# Fitting a nanobody to a putative pre-16S rRNA nuclease

How can one protein surface satisfy both greasy side chains and charged ones? The target, a putative pre-16S rRNA nuclease from Candidatus Magasanikbacteria, presents hydrophobic strand and loop residues flanked by acidic groups and an arginine. A binder must cover the nonpolar patch without leaving buried polar atoms unpaired.

Target sequence: MNILAIDYGSKNIGLAWVQAGLDVVLPFGRISALSGTGKGRGGVEDVARVIKEEGVGLAVVGLPLGLDGKENENTRRVRSFARELRQAAGIPVKLFDERFTSQAADRLGQGGASRDEKAAMAILETYLGQEKRSGSGPDRL

Starting nanobody (VHH): QVQLQESGGGLVQPGGSLRLSCAASGTTLSKYPTGWYRQAPGKERELVASISRSGSTYYAESVEGRFTISRDNVKNTLYLQMNSLKPEDTAMYYCRDFRHKSWGQGTQVTVSS

Residues are numbered sequentially along each chain, not by an antibody scheme. All structures here are computed, so every effect on binding is a prediction rather than a measurement. Each step makes one swap in the binder and compares it with the current lead, the best design so far.

## Step 1

Problem: Is p.Tyr58Val likely to strengthen binding?

Solution: Yes, likely. In CDR2, Tyr58 lies against the target's Pro27 and Glu117. Valine keeps Pro27 and trades Glu117 for Phe28, suggesting that a compact hydrocarbon suits this nonpolar stretch of strand. The variant becomes the current lead.

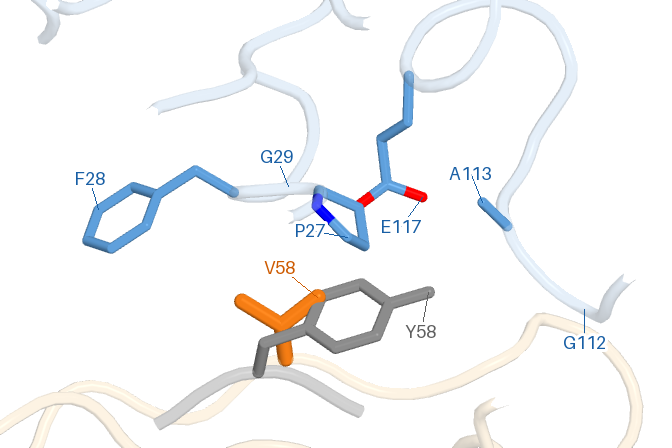
The p.Tyr58Val swap near target Pro27, Phe28 and Glu117, with the old side chain gray, the new one orange and target residues blue. These views use one predicted model apiece and draw its polar contacts as dashes; the discussion ignores those that don't recur across predictions.

## Step 2

Problem: Does the p.Pro33Gly variant lose affinity for the target?

Solution: Yes, a large loss is predicted. Pro33 in CDR1 rests on the target's Leu22 and Leu26, whereas the glycine variant cannot be placed reliably. Removing the ring plausibly costs hydrophobic contact and loosens the loop.

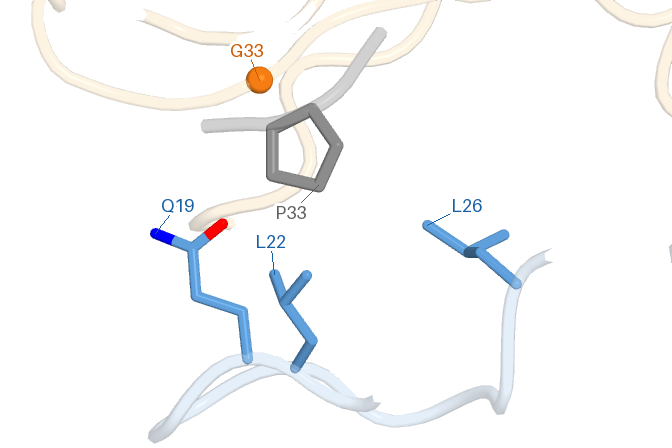
The p.Pro33Gly swap beside target Gln19, Leu22 and Leu26.

## Step 3

Problem: Does p.Pro33Leu sacrifice binding strength?

Solution: Yes, predicted strength falls sharply. Leucine might seem a natural partner for the target leucines that proline touches, yet no dependable complex emerges. Hydrophobicity alone appears insufficient here, so Pro33 stays.

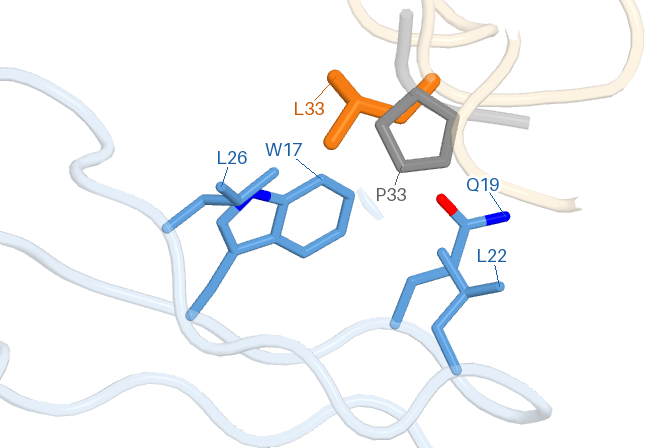
The p.Pro33Leu swap beside target Trp17, Gln19, Leu22 and Leu26.

## Step 4

Problem: True or false: the p.Ser54Glu variant binds less tightly than the current lead.

Solution: True, it is predicted to bind far less tightly. The binder's Ser54, in CDR2, hydrogen-bonds to the target's Glu54. The variant has no convincing binding mode, perhaps because its new carboxylate is repelled by the target's Glu53 and Glu54.

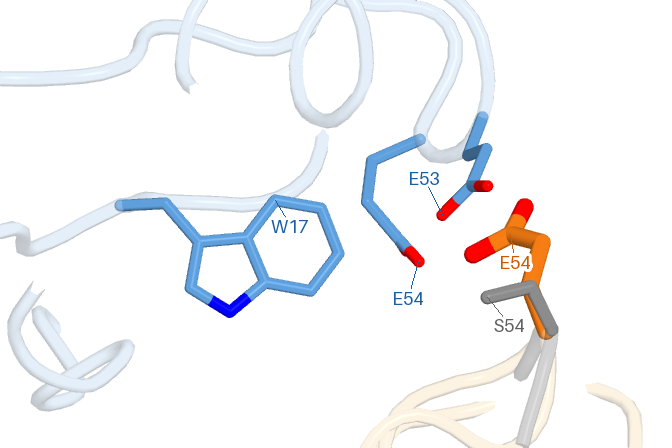
The p.Ser54Glu variant overlaid on the earlier pose, near target Trp17, Glu53 and Glu54.

## Step 5

Problem: After p.Phe98Tyr, how well does this binder bind?

Solution: Probably less well than before. Phe98 in CDR3 covers the target's Val24 and Leu26, while tyrosine retains only Leu26. The added hydroxyl may be unwelcome among these nonpolar side chains. Phe98 stays.

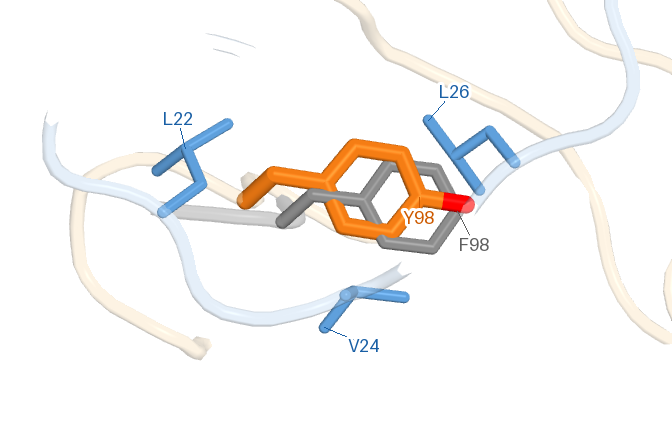
The p.Phe98Tyr swap beside target Leu22, Val24 and Leu26.

## Step 6

Problem: Is the p.Ser52Asp variant a stronger or weaker binder than the current lead?

Solution: Much weaker, by prediction. Ser52 in CDR2 sits against the target's Trp17 and hydrogen-bonds to its Glu54. With aspartate, the placement becomes uncertain. A likely cause is that a hydrogen-bond donor gives way to a negative charge facing another.

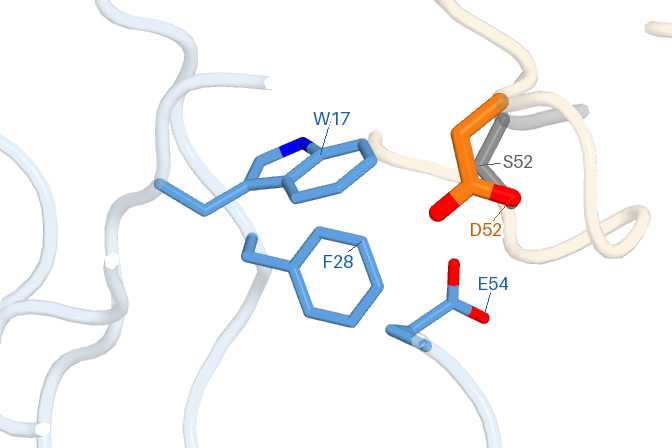
The p.Ser52Asp variant overlaid on the earlier pose, near target Trp17, Phe28 and Glu54.

## Step 7

Problem: Is p.Ser54Arg likely to strengthen binding?

Solution: Yes, likely. Serine's hydrogen bond to the target's Glu54 disappears, but arginine lies along that residue and hydrogen-bonds to the backbone of Glu53. Its reach and positive charge seem to suit this acidic helix.

The gain comes despite losses elsewhere: binder Val58 leaves target Pro27, and binder Glu61 loses a backbone-to-backbone hydrogen bond with target Gly112. The current lead now carries p.Ser54Arg + p.Tyr58Val.

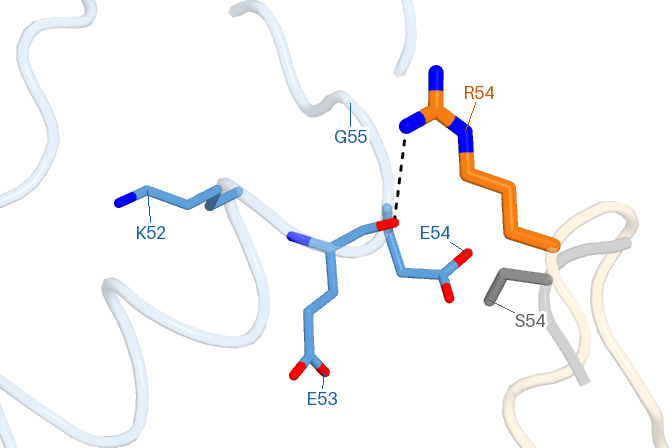
The p.Ser54Arg swap beside target Lys52, Glu53, Glu54 and Gly55.

## Step 8

Problem: Does the p.Arg54Lys variant lose affinity for the target?

Solution: Yes, it is expected to lose affinity. Lysine preserves the charge and the contact with the target's Glu54, but misses the backbone of Glu53. That hydrogen bond may give arginine its edge in this design. Arg54 stays.

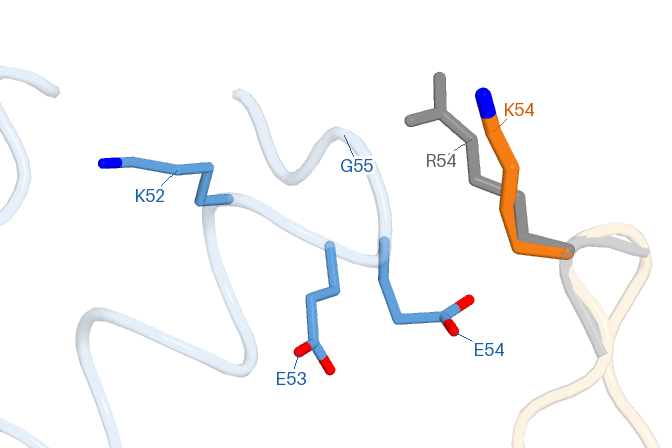
The p.Arg54Lys swap beside target Lys52, Glu53, Glu54 and Gly55.

## Step 9

Problem: Does p.Val58Tyr sacrifice binding strength?

Solution: Yes, predicted strength drops. Tyrosine regains the target's Pro27 and Glu117 but gives up Phe28, and the binder's Glu46 loses touch with target Gly111. This mirrors step 1 and supports keeping valine against Phe28.

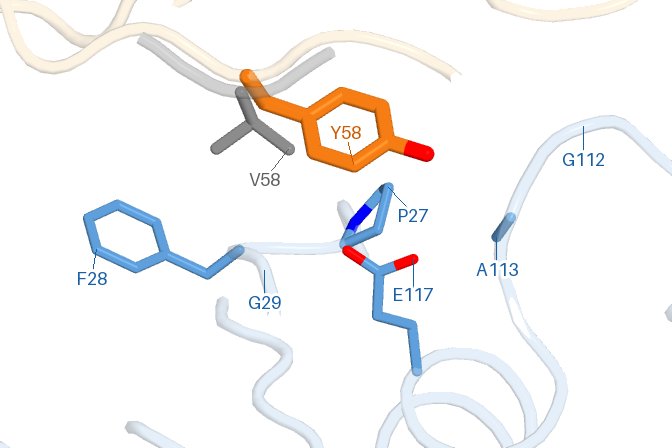
The p.Val58Tyr swap near target Pro27, Phe28 and Glu117.

## Step 10

Problem: True or false: with Arg54 now present, the p.Phe98Tyr variant binds less tightly than the current lead.

Solution: True, and the predicted loss is large. This time both rings touch the target's Val24 and Leu26, so the contacts do not explain the drop. A cost for burying the hydroxyl would fit both this step and step 5.

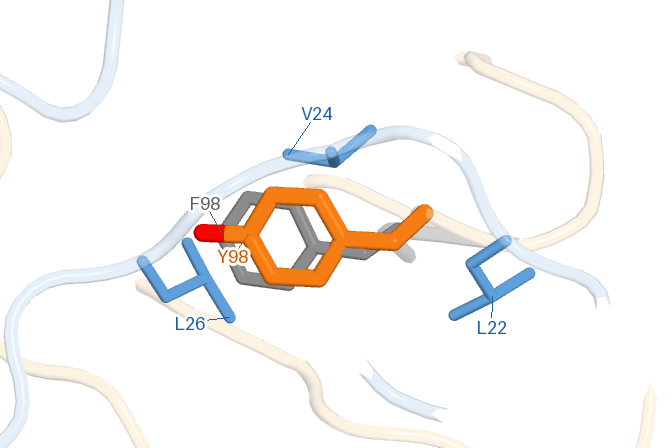
The p.Phe98Tyr swap next to target Leu22, Val24 and Leu26.

## Step 11

Problem: After p.Ser56Arg, how well does this binder bind?

Solution: Probably about as well as before. Ser56 in CDR2 touches the target's Phe28 and hydrogen-bonds to its Glu54. Arginine bonds instead to the Phe28 backbone and lies against target Phe28, Val50 and Glu54. Binder Ser52 also gains contact with Phe28, and Val58 with Pro27.

The lost hydrogen bond and the cost of ordering a long side chain may offset these additions. The current lead keeps Ser56.

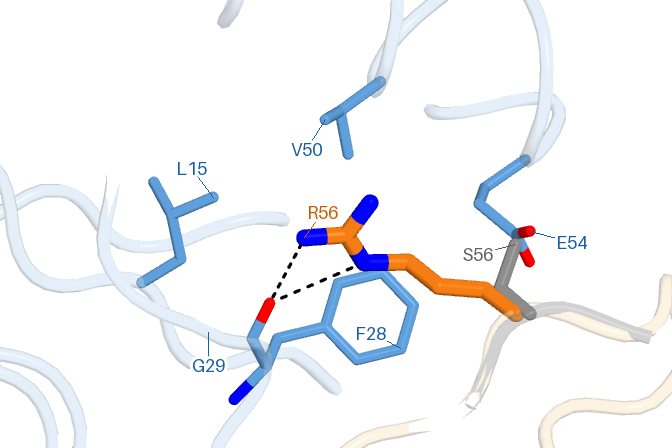
The p.Ser56Arg swap near target Phe28, Val50 and Glu54.

## Step 12

Problem: Is the p.Pro33Tyr variant a stronger or weaker binder than the current lead?

Solution: Stronger, by prediction. Proline here touches the target's Gln19, Leu22 and Leu26. Tyrosine keeps these, extends to Trp17 and Val18, and hydrogen-bonds to the Val24 backbone, while its own backbone bonds to Gln19. The binder's neighboring Tyr32 also gains contact with Gln19.

Unlike glycine or leucine, tyrosine can apparently both fill the hydrophobic patch and anchor a polar tip. The swap joins the current lead.

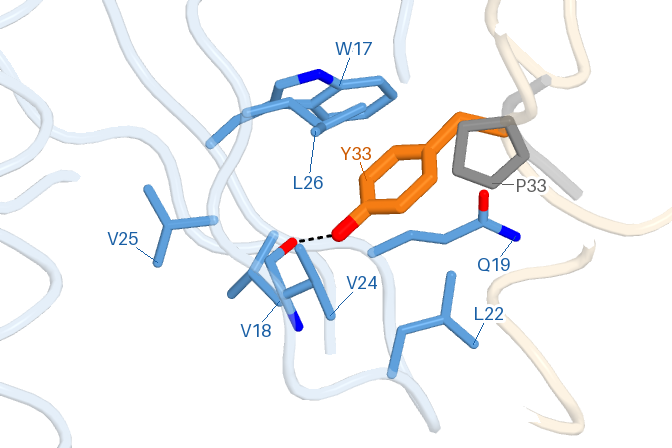
The p.Pro33Tyr swap among target Trp17, Val18, Gln19, Leu22, Val24 and Leu26.

## Step 13

Problem: Is p.Ser50Gly likely to strengthen binding?

Solution: No, it probably weakens it greatly. Ser50 in CDR2 only grazes the target's Leu26 and Pro27, yet glycine leaves the complex poorly defined. Such faint contacts do not explain the result; serine may instead support the binder's own shape.

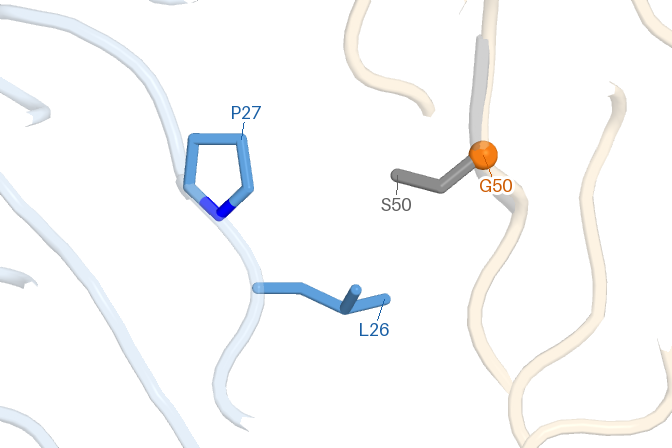
The p.Ser50Gly variant overlaid on the earlier pose, near target Leu26 and Pro27.

## Step 14

Problem: With Tyr33 now present, does the p.Arg54Lys variant lose affinity?

Solution: No, predicted affinity is roughly preserved. As in step 8, lysine touches the target's Glu54 without bonding to the Glu53 backbone, so the contacts do not explain the different outcome. Perhaps Tyr33 makes that bond less important. The current lead retains Arg54.

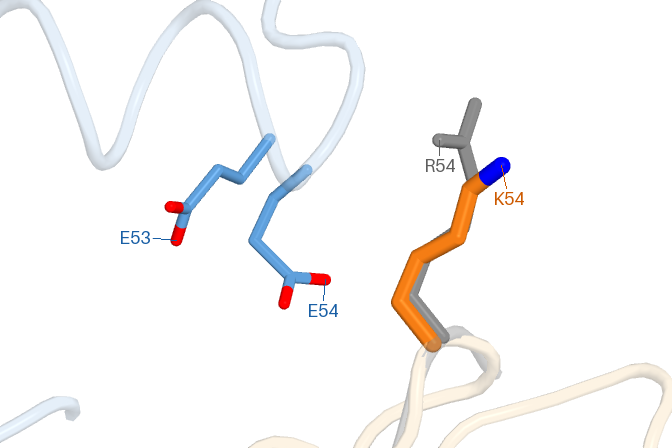
The p.Arg54Lys swap next to target Glu53 and Glu54.

## Step 15

Problem: Does p.Arg54Asn sacrifice binding strength?

Solution: Yes, the computed loss is severe. Arginine's contacts with the target's Glu53 and Glu54 give way to an uncertain placement. Asparagine lacks the reach and charge of arginine or lysine, but this is at most a partial explanation, since small, neutral serine supported a complex earlier.

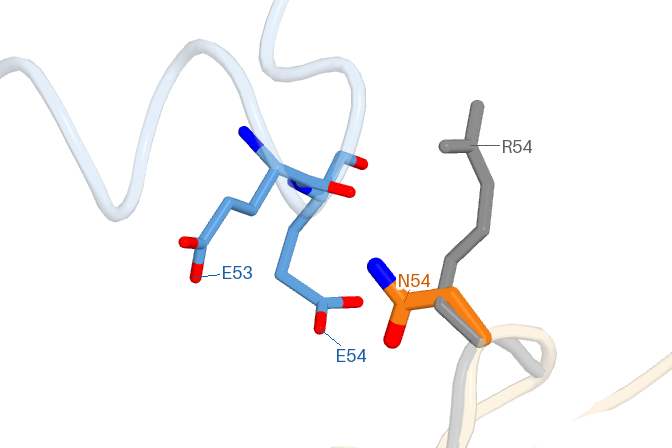
The p.Arg54Asn variant overlaid on the earlier pose, near target Glu53 and Glu54.

## Step 16

Problem: True or false: the p.Ser52Trp variant binds less tightly than the current lead.

Solution: True, it is expected to bind much less tightly. Serine fits against the target's Trp17 while bonding to its Glu54, whereas tryptophan yields no trustworthy arrangement. The indole is probably too bulky. Together with step 6, this suggests a position that needs a small, neutral donor.

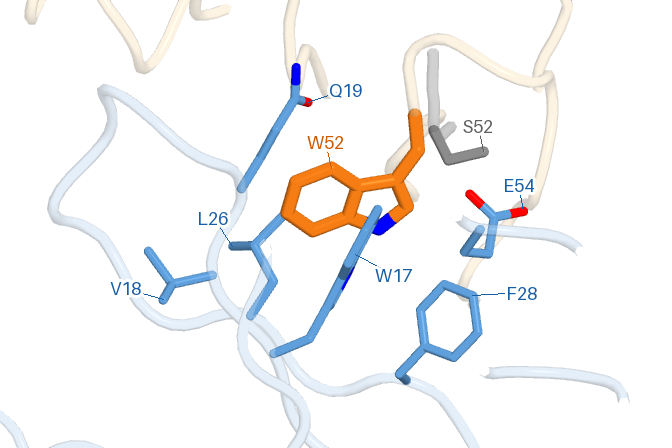
The p.Ser52Trp variant overlaid on the earlier pose, near target Trp17, Leu26, Phe28 and Glu54.

## Step 17

Problem: After p.Tyr33Phe, how well does this binder bind?

Solution: Probably far less well than before. Phenylalanine retains the ring that covers the target's Trp17, Leu22 and Leu26, yet the variant cannot be positioned with confidence. Only the hydroxyl is removed, which points to its hydrogen bond with the target's Val24 backbone as important for holding a ring here. Tyr33 stays.

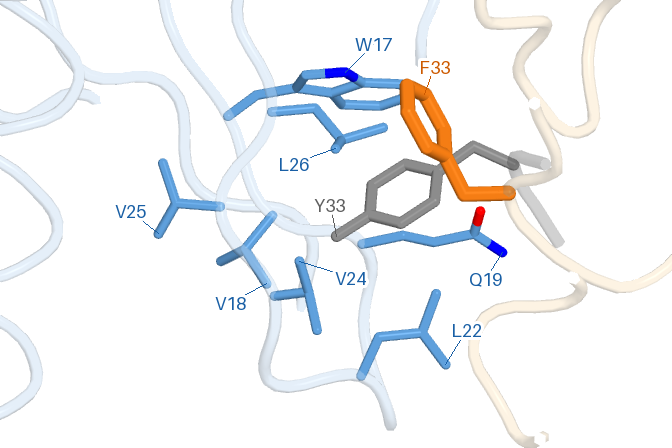
The p.Tyr33Phe variant overlaid on the earlier pose, near target Trp17, Gln19, Leu22, Val24 and Leu26.

## What this target wants

The best design overall is p.Pro33Tyr + p.Ser54Arg + p.Tyr58Val. It is predicted to bind far better than the starting nanobody, with a confidently modeled interface.

Final sequence: QVQLQESGGGLVQPGGSLRLSCAASGTTLSKYYTGWYRQAPGKERELVASISRRGSTVYAESVEGRFTISRDNVKNTLYLQMNSLKPEDTAMYYCRDFRHKSWGQGTQVTVSS

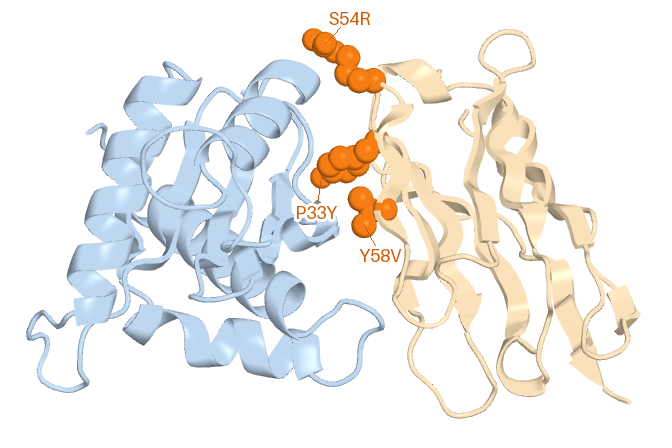
The final complex, with the target pale blue, the binder pale orange and side chains that differ from the start as orange spheres.

On the target's hydrophobic patch, the predictions favor two distinct aromatic residues: tyrosine at binder position 33, where its hydroxyl can reach the target's Val24 backbone, and phenylalanine at 98, against target Leu22, Val24 and Leu26. Compact valine at binder position 58 suits target Phe28.

Facing the target's Glu53 and Glu54, they favor a long, positive side chain at binder position 54, with arginine the more consistent choice. Serine is favored at 52 and suffices at 56, both bonding to target Glu54.

Around this core, binder Lys31 bonds through its backbone to target Gln19, binder Leu47 and Arg99 touch target Pro27 and Leu22 respectively, and salt bridges join binder Glu61 to target Arg30 and binder Lys101 to target Asp23. These binder positions are not varied, so their worth is untested.

In the binder, the predictions argue against acids at 52 or 54, asparagine at 54, tryptophan at 52, glycine at 33 or 50, leucine or phenylalanine at 33, and tyrosine at 58 or 98.